# Mutating a nanobody against a halobacterial output domain

The target is a halobacterial output domain-containing protein from Halobacteriales: MENSSSRVDGGRGTGQTISKTFDWSETPPSVAVVRLLSVATNADPTEVEPLAETVDPDALDRLVPSMDAESHLEFTHCCLSIVLYGDGRAAVESEDC

The starting binder is a 117-residue nanobody: QLQLVESGGGLVQAGGSMRLSCAASGSVNVLTRGWHRQAPGKQRELVAAILGGGTAYDDSVKGRFTISRDNTKNTVYLQMNSLKVEDTAVYYCARLARVDGEYVDYWGQGTQVTVSS

This is the structural model for those sequences.
Amino acid sequence: MENSSSRVDGGRGTGQTISKTFDWSETPPSVAVVRLLSVATNADPTEVEPLAETVDPDALDRLVPSMDAESHLEFTHCCLSIVLYGDGRAAVESEDC
Amino acid sequence: QLQLVESGGGLVQAGGSMRLSCAASGSVNVLTRGWHRQAPGKQRELVAAILGGGTAYDDSVKGRFTISRDNTKNTVYLQMNSLKVEDTAVYYCARLARVDGEYVDYWGQGTQVTVSS
């Protein structure tokens, strides 16, 4: 049973990155972010700090799917750095606060 | 009703810098603020956008272009550094807003940026 997980070395010193590729037509970016944050914080999705405190979820859901694969969106939520790409790639990385 | 007016375009040498401005008149619930560009014979493409605490960039301009805003002037800026001939295009500012429960895209008329070698 061989499983390899894709890892990207972290940015600002913690190094832990969680990533997944989504189909934006099936999973809205705002939902994808909550799922990644849930995994990154080992918390139920309902326990994740509300995303609306950082970015408008409706804006995410409209902008990110409209971007091409050569565009990305970045923001920080509760010391976690989030990157979303138009082609469905998404990553969350811990930051030092 | 929201109207957007771009300014700051023109002719610049490769390697140079330019700042575009997008002033808005009117008041609506704005969700995203951004810049798109359209080069001759190409589709209009996203350059940069702001949404809340987040920013988006096309990979070809990351590190060279910076989007920012001045809330007191209802104005959005695009600082363009290290310009290349390939950046030649008409640049449009855009806003996504929510008006009476509906999403509405507003576009400026565009400003020409020409980068010469």

The target site combines helices and strands, with hydrophobic residues (Ala59, Leu60, Leu63, Leu73), acidic ones (Asp56, Asp58, Asp68, Glu70, Glu74) and the basic Arg62. The binder's CDR2 pairs backbone to backbone with target His72 and Glu74, while CDR3 meets target Asp58 and Arg62. Numbering is sequential along each chain and follows no antibody scheme.

All structures and binding effects here are computed, not measured. Each design adds a binder mutation to the reference, meaning the best design so far.

## 1. Tyr103 to Glu

Binder Tyr103, in CDR3, hydrogen-bonds to target Asp58 and rests against both it and Arg62. With Glu here, the predicted interaction suffers greatly. No reliable pose emerges, but a carboxylate probably sits poorly near target Asp58 and offers less nonpolar surface.

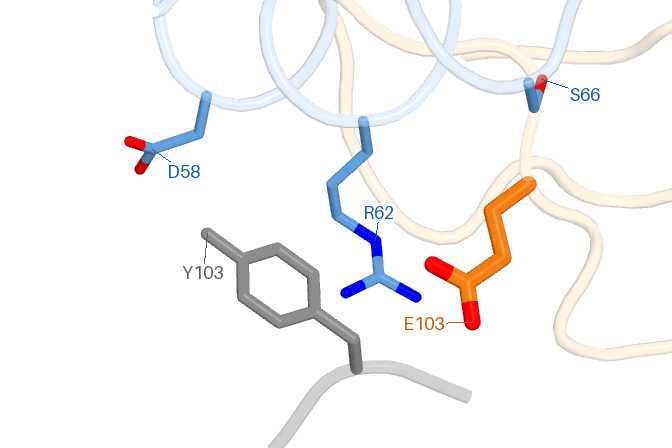
Tyr103 to Glu laid onto the reference pose, with the old side chain gray, the new one orange, and target Asp58, Arg62 and Ser66 blue. Dashes in these pictures mark polar contacts in a single prediction; some don't hold up in repeat predictions, and the text doesn't count them.

## 2. Leu31 to Asn

Binder Leu31, in CDR1, grazes target Asp56 and Ala59. The Asn variant's modelled interaction loses much of the reference's strength. Its placement is uncertain, and such light contacts do not explain so large a loss.

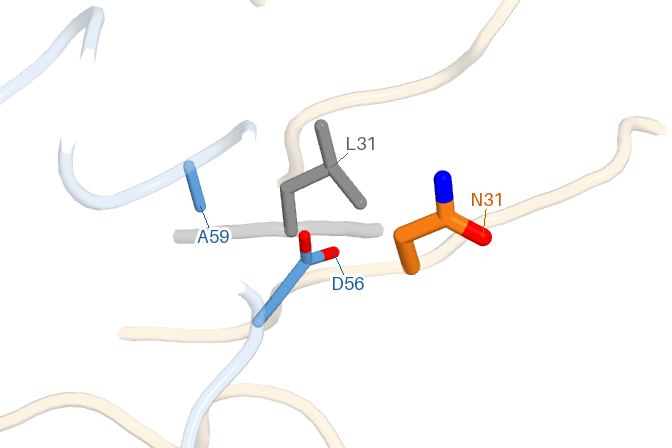
Leu31 to Asn, with target Asp56 and Ala59.

## 3. Leu51 to Arg

Binder Leu51, in CDR2, nestles among target Ala59, Leu60, Leu63 and Leu73. For predicted binding, Arg here is very harmful. The complex cannot be modelled with confidence, probably because a long, charged side chain suits this hydrophobic patch poorly.

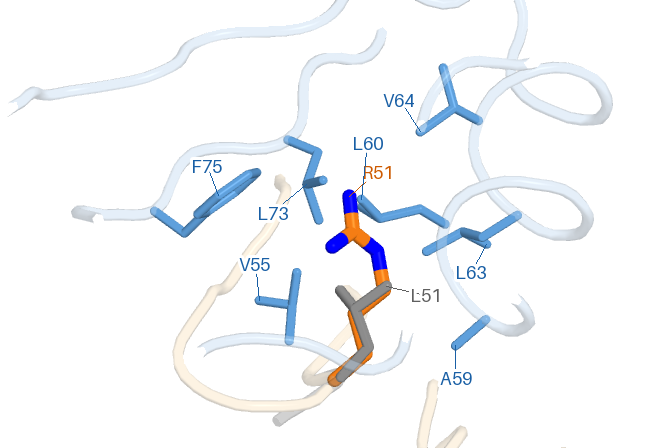
Leu51 to Arg laid onto the reference pose, with target Ala59, Leu60, Leu63 and Leu73.

## 4. Leu51 to Phe

Phe puts an aromatic ring where binder Leu51 meets that same patch. We would expect binding far weaker than the reference's. No dependable pose results, which suggests that hydrophobicity is not enough and leucine's size and shape matter.

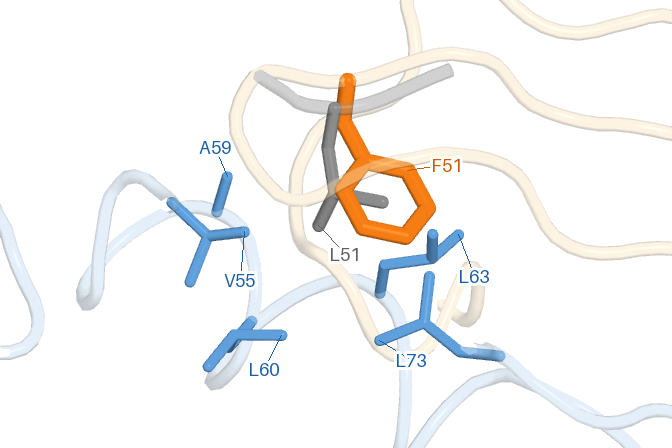
Leu51 to Phe laid onto the reference pose, with target Val55, Ala59, Leu60, Leu63 and Leu73.

## 5. Asp58 to Asn

Binder Asp58, in CDR2, lies near the like charges of target Asp68 and Glu70. With Asn included, the design is predicted to outbind the reference, and it becomes the new reference. Asn58 hydrogen-bonds to target Asp68, so the neutral amide likely trades repulsion for a favorable contact.

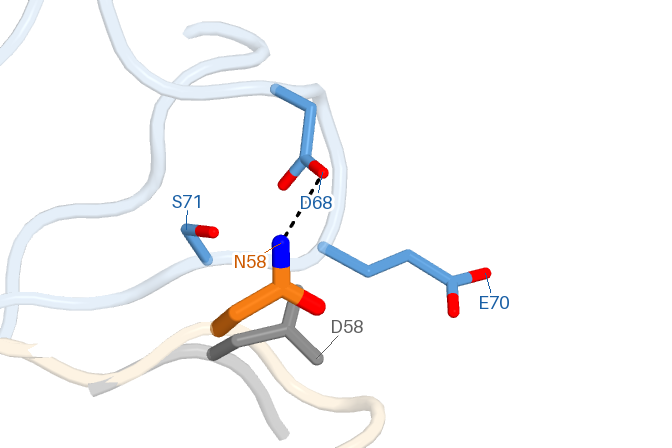
Binder Asp58 to Asn, with target Asp68, Glu70 and Ser71.

## 6. Ala56 to Arg

Binder Ala56, in CDR2, sits against target Leu73. The model suggests that Arg severely hinders recognition. It finds no convincing pose, plausibly because there is little room for a large side chain beside the paired backbones.

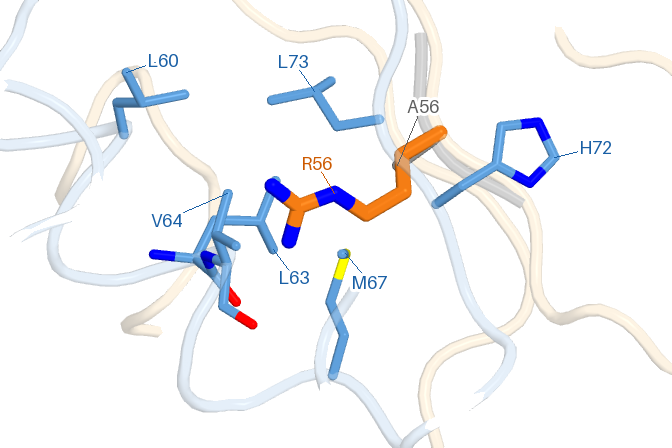
Ala56 to Arg laid onto the reference pose, with target Leu63, Met67, His72 and Leu73.

## 7. Thr55 to Ala

Binder Thr55, in CDR2, shares a backbone hydrogen bond with target Glu74. The predicted interaction suffers with Ala. That bond survives, so the contacts do not explain the loss. Threonine's preference for extended strands may help hold this segment in shape.

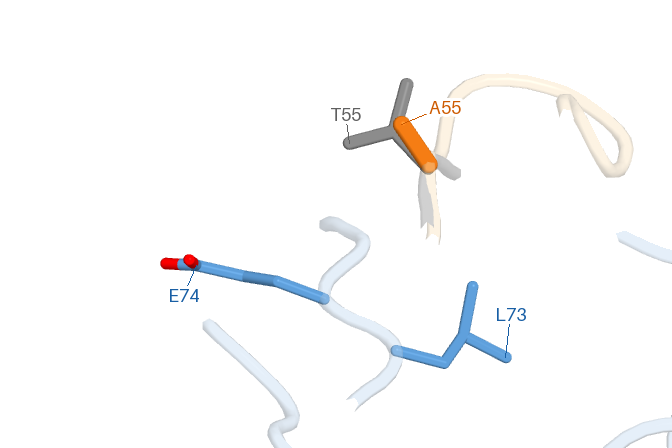
Thr55 to Ala, with target Leu73 and Glu74.

## 8. Ala56 to Ile

Ile adds nonpolar bulk where binder Ala56 touches target Leu73. The computed interaction weakens sharply against the reference. The variant cannot be placed reliably, and since Ile is uncharged, crowding is the likely cause.

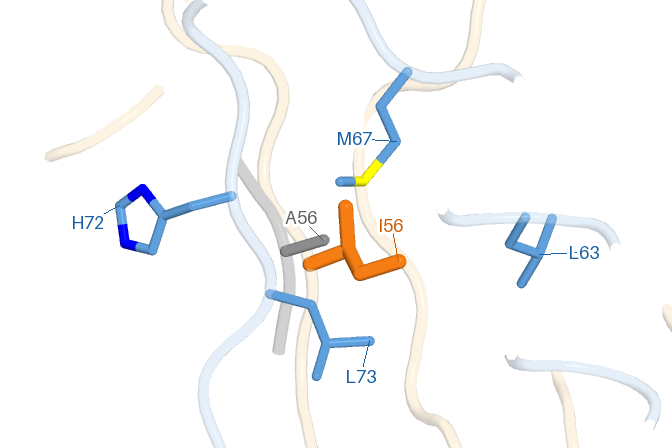
Ala56 to Ile, with target Leu63, Met67, His72 and Leu73.

## 9. Gly53 to Arg

In the reference, binder Gly53 of CDR2 only brushes target Thr54, Val55 and Phe75. Arg is beneficial for predicted binding, and it joins Asn58 in the reference. Arg53 lies against target Thr54 and makes a backbone hydrogen bond with it, as Gly53 does in the starting design. The added packing may steady the loop, and positive charge may suit nearby target Glu53.

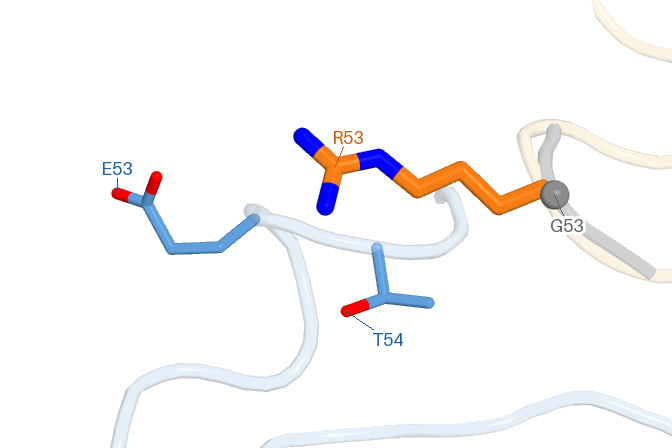
Gly53 to Arg, with target Glu53 and Thr54.

## 10. Asn29 to Asp

Binder Asn29, in CDR1, has no lasting contact with the target. For the Asp variant, we would expect binding on par with the reference, which stays unchanged. Asp29 also finds no steady partner, which probably explains the tolerance. Binder Arg98 gains a salt bridge to target Asp56 without evident benefit.

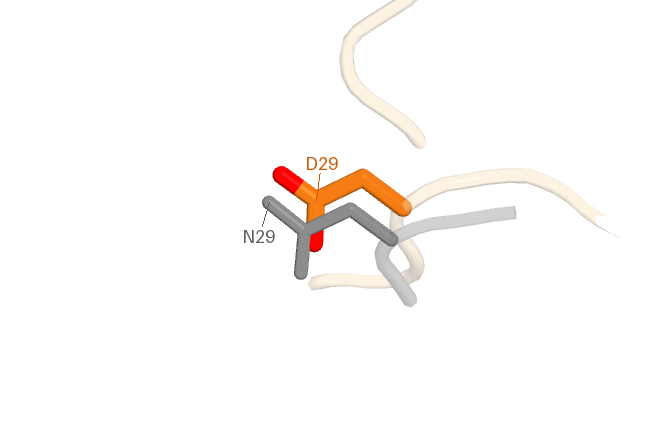
Asn29 to Asp, with no target residue close enough to draw.

## 11. Ala56 to Leu

Leu, which branches farther from the backbone than Ile, replaces binder Ala56 against target Leu73. With it, the binder is predicted to fall far short of the reference. No trustworthy pose appears, suggesting that moving the branch does not relieve the crowding.

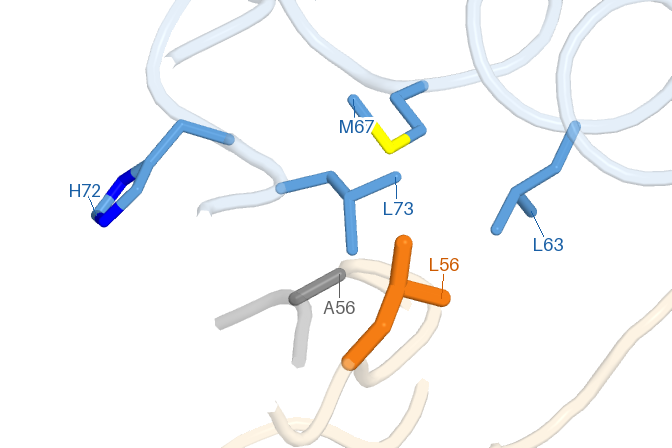
Ala56 to Leu, with target Leu63, Met67, His72 and Leu73.

## 12. Asn58 to Asp

This mutation restores the starting residue while keeping Arg53. In the reference, binder Asn58 only skims target Asp68, Glu70 and Ser71. The model suggests that Asp greatly hinders recognition. It hydrogen-bonds to target Ser71, but binder Asp59 loses its backbone hydrogen bond to target Glu70. Renewed repulsion from the acidic loop probably outweighs the new bond.

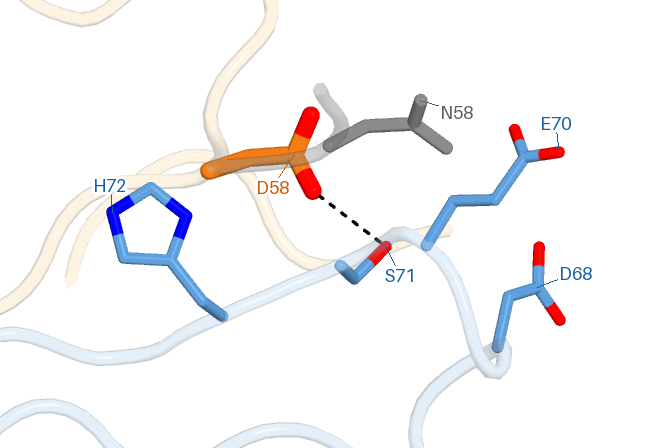
Binder Asn58 to Asp, with target Asp68, Glu70, Ser71 and His72.

## 13. Arg98 to Leu

Binder Arg98, in CDR3, forms a salt bridge with target Asp58. The predicted interaction is essentially unaffected by Leu, and the reference keeps Arg. Leu98 makes no persistent target contact, so the bridge seems to add little, perhaps because its charges are almost as well satisfied by water.

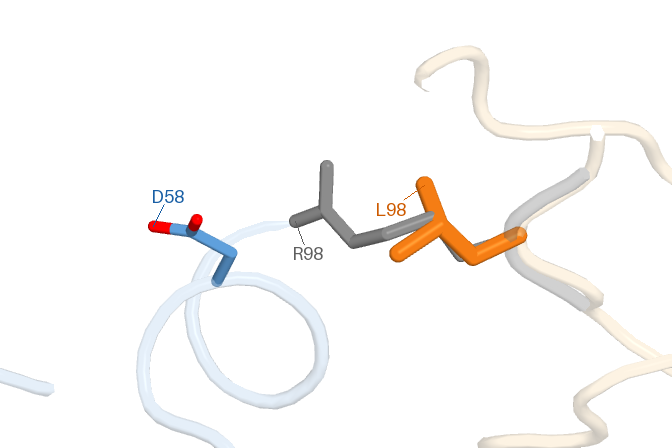
Arg98 to Leu, with target Asp58.

## 14. Tyr103 to Ala

Ala removes the ring and hydroxyl of binder Tyr103, which contacts target Asp58 and Arg62. The modelled interaction loses strength against the reference. Ala103 scarcely reaches target Arg62, Leu63 and Ser66, and other contacts shift. Binder Thr32 replaces Leu31 against target Ala59, and binder Leu96 moves from target Arg62 to Leu63. Binder Arg98 gains a salt bridge to target Asp56, while binder Lys62 loses one to target Glu74. Ala is probably too small to support the packing around target Arg62.

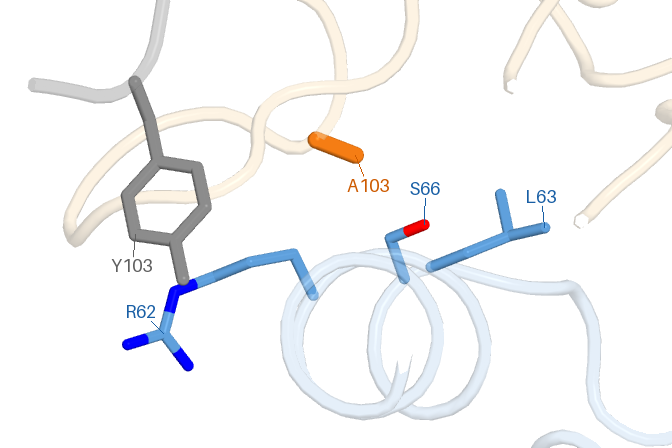
Tyr103 to Ala, with the old binder laid onto the new pose beside target Arg62, Leu63 and Ser66.

## 15. Ala56 to Val

Val is a more modest enlargement of binder Ala56 next to target Leu73. For predicted binding, it is very harmful. Val56 still contacts Leu73, so that contact alone does not explain the loss. Even a little extra bulk may strain the neighboring backbone pairing.

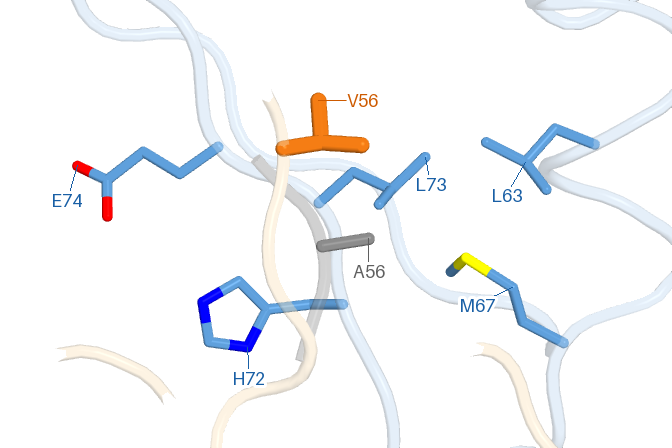
Ala56 to Val, with target Leu63, Met67, His72, Leu73 and Glu74.

## 16. Tyr103 to Leu

Binder Tyr103 leans on target Asp58 and Arg62 and hydrogen-bonds to the former, which a Leu side chain cannot do. We would expect the Leu variant to bind more strongly than the reference, and the mutation is kept. Leu103 rests on target Arg62, binder Leu96 gains contact with target Ala59, and binder Arg98 adds a salt bridge to target Asp56. Taken with Glu and Ala, this suggests that nonpolar bulk matters more here than the hydrogen bond.

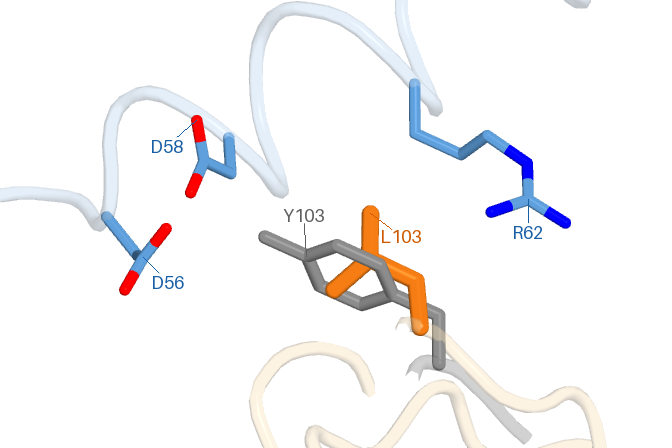
Tyr103 to Leu, with target Asp56, Asp58 and Arg62.

## The final design

The best design combines Asp58 to Asn, Gly53 to Arg and Tyr103 to Leu. Its interface is modelled with confidence, and its predicted binding is far better than the starting design's.

Its sequence is: QLQLVESGGGLVQAGGSMRLSCAASGSVNVLTRGWHRQAPGKQRELVAAILGRGTAYNDSVKGRFTISRDNTKNTVYLQMNSLKVEDTAVYYCARLARVDGELVDYWGQGTQVTVSS

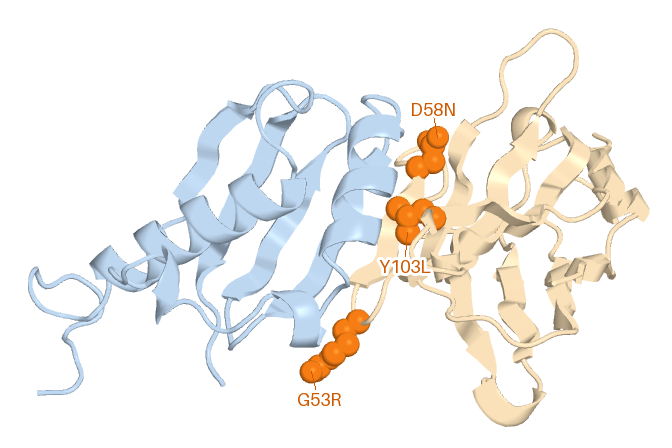
The final complex, with the target pale blue, the binder pale orange, and binder Arg53, Asn58 and Leu103 side chains as orange spheres.

## What this target wants from a binder

The predictions favor an interface built on CDR2, with the backbones of binder Thr55 and Tyr57 paired to target Glu74 and His72. The hydrophobic patch appears to demand a close fit, with Leu at binder position 51 and the small Ala at 56. Around it, they favor Arg over Gly at binder position 53, Thr over Ala at 55, and neutral Asn at 58, facing the acidic loop. In the other CDRs, they favor Leu at 31, near target Ala59, and a medium-sized nonpolar Leu at 103, against target Arg62.

Binder positions 29 and 98 tolerate the single substitution tried at each. The predictions argue against acidic side chains at binder positions 58 and 103, anything larger than Ala at 56, Arg or Phe at 51, Asn at 31, and trimming 103 to Ala.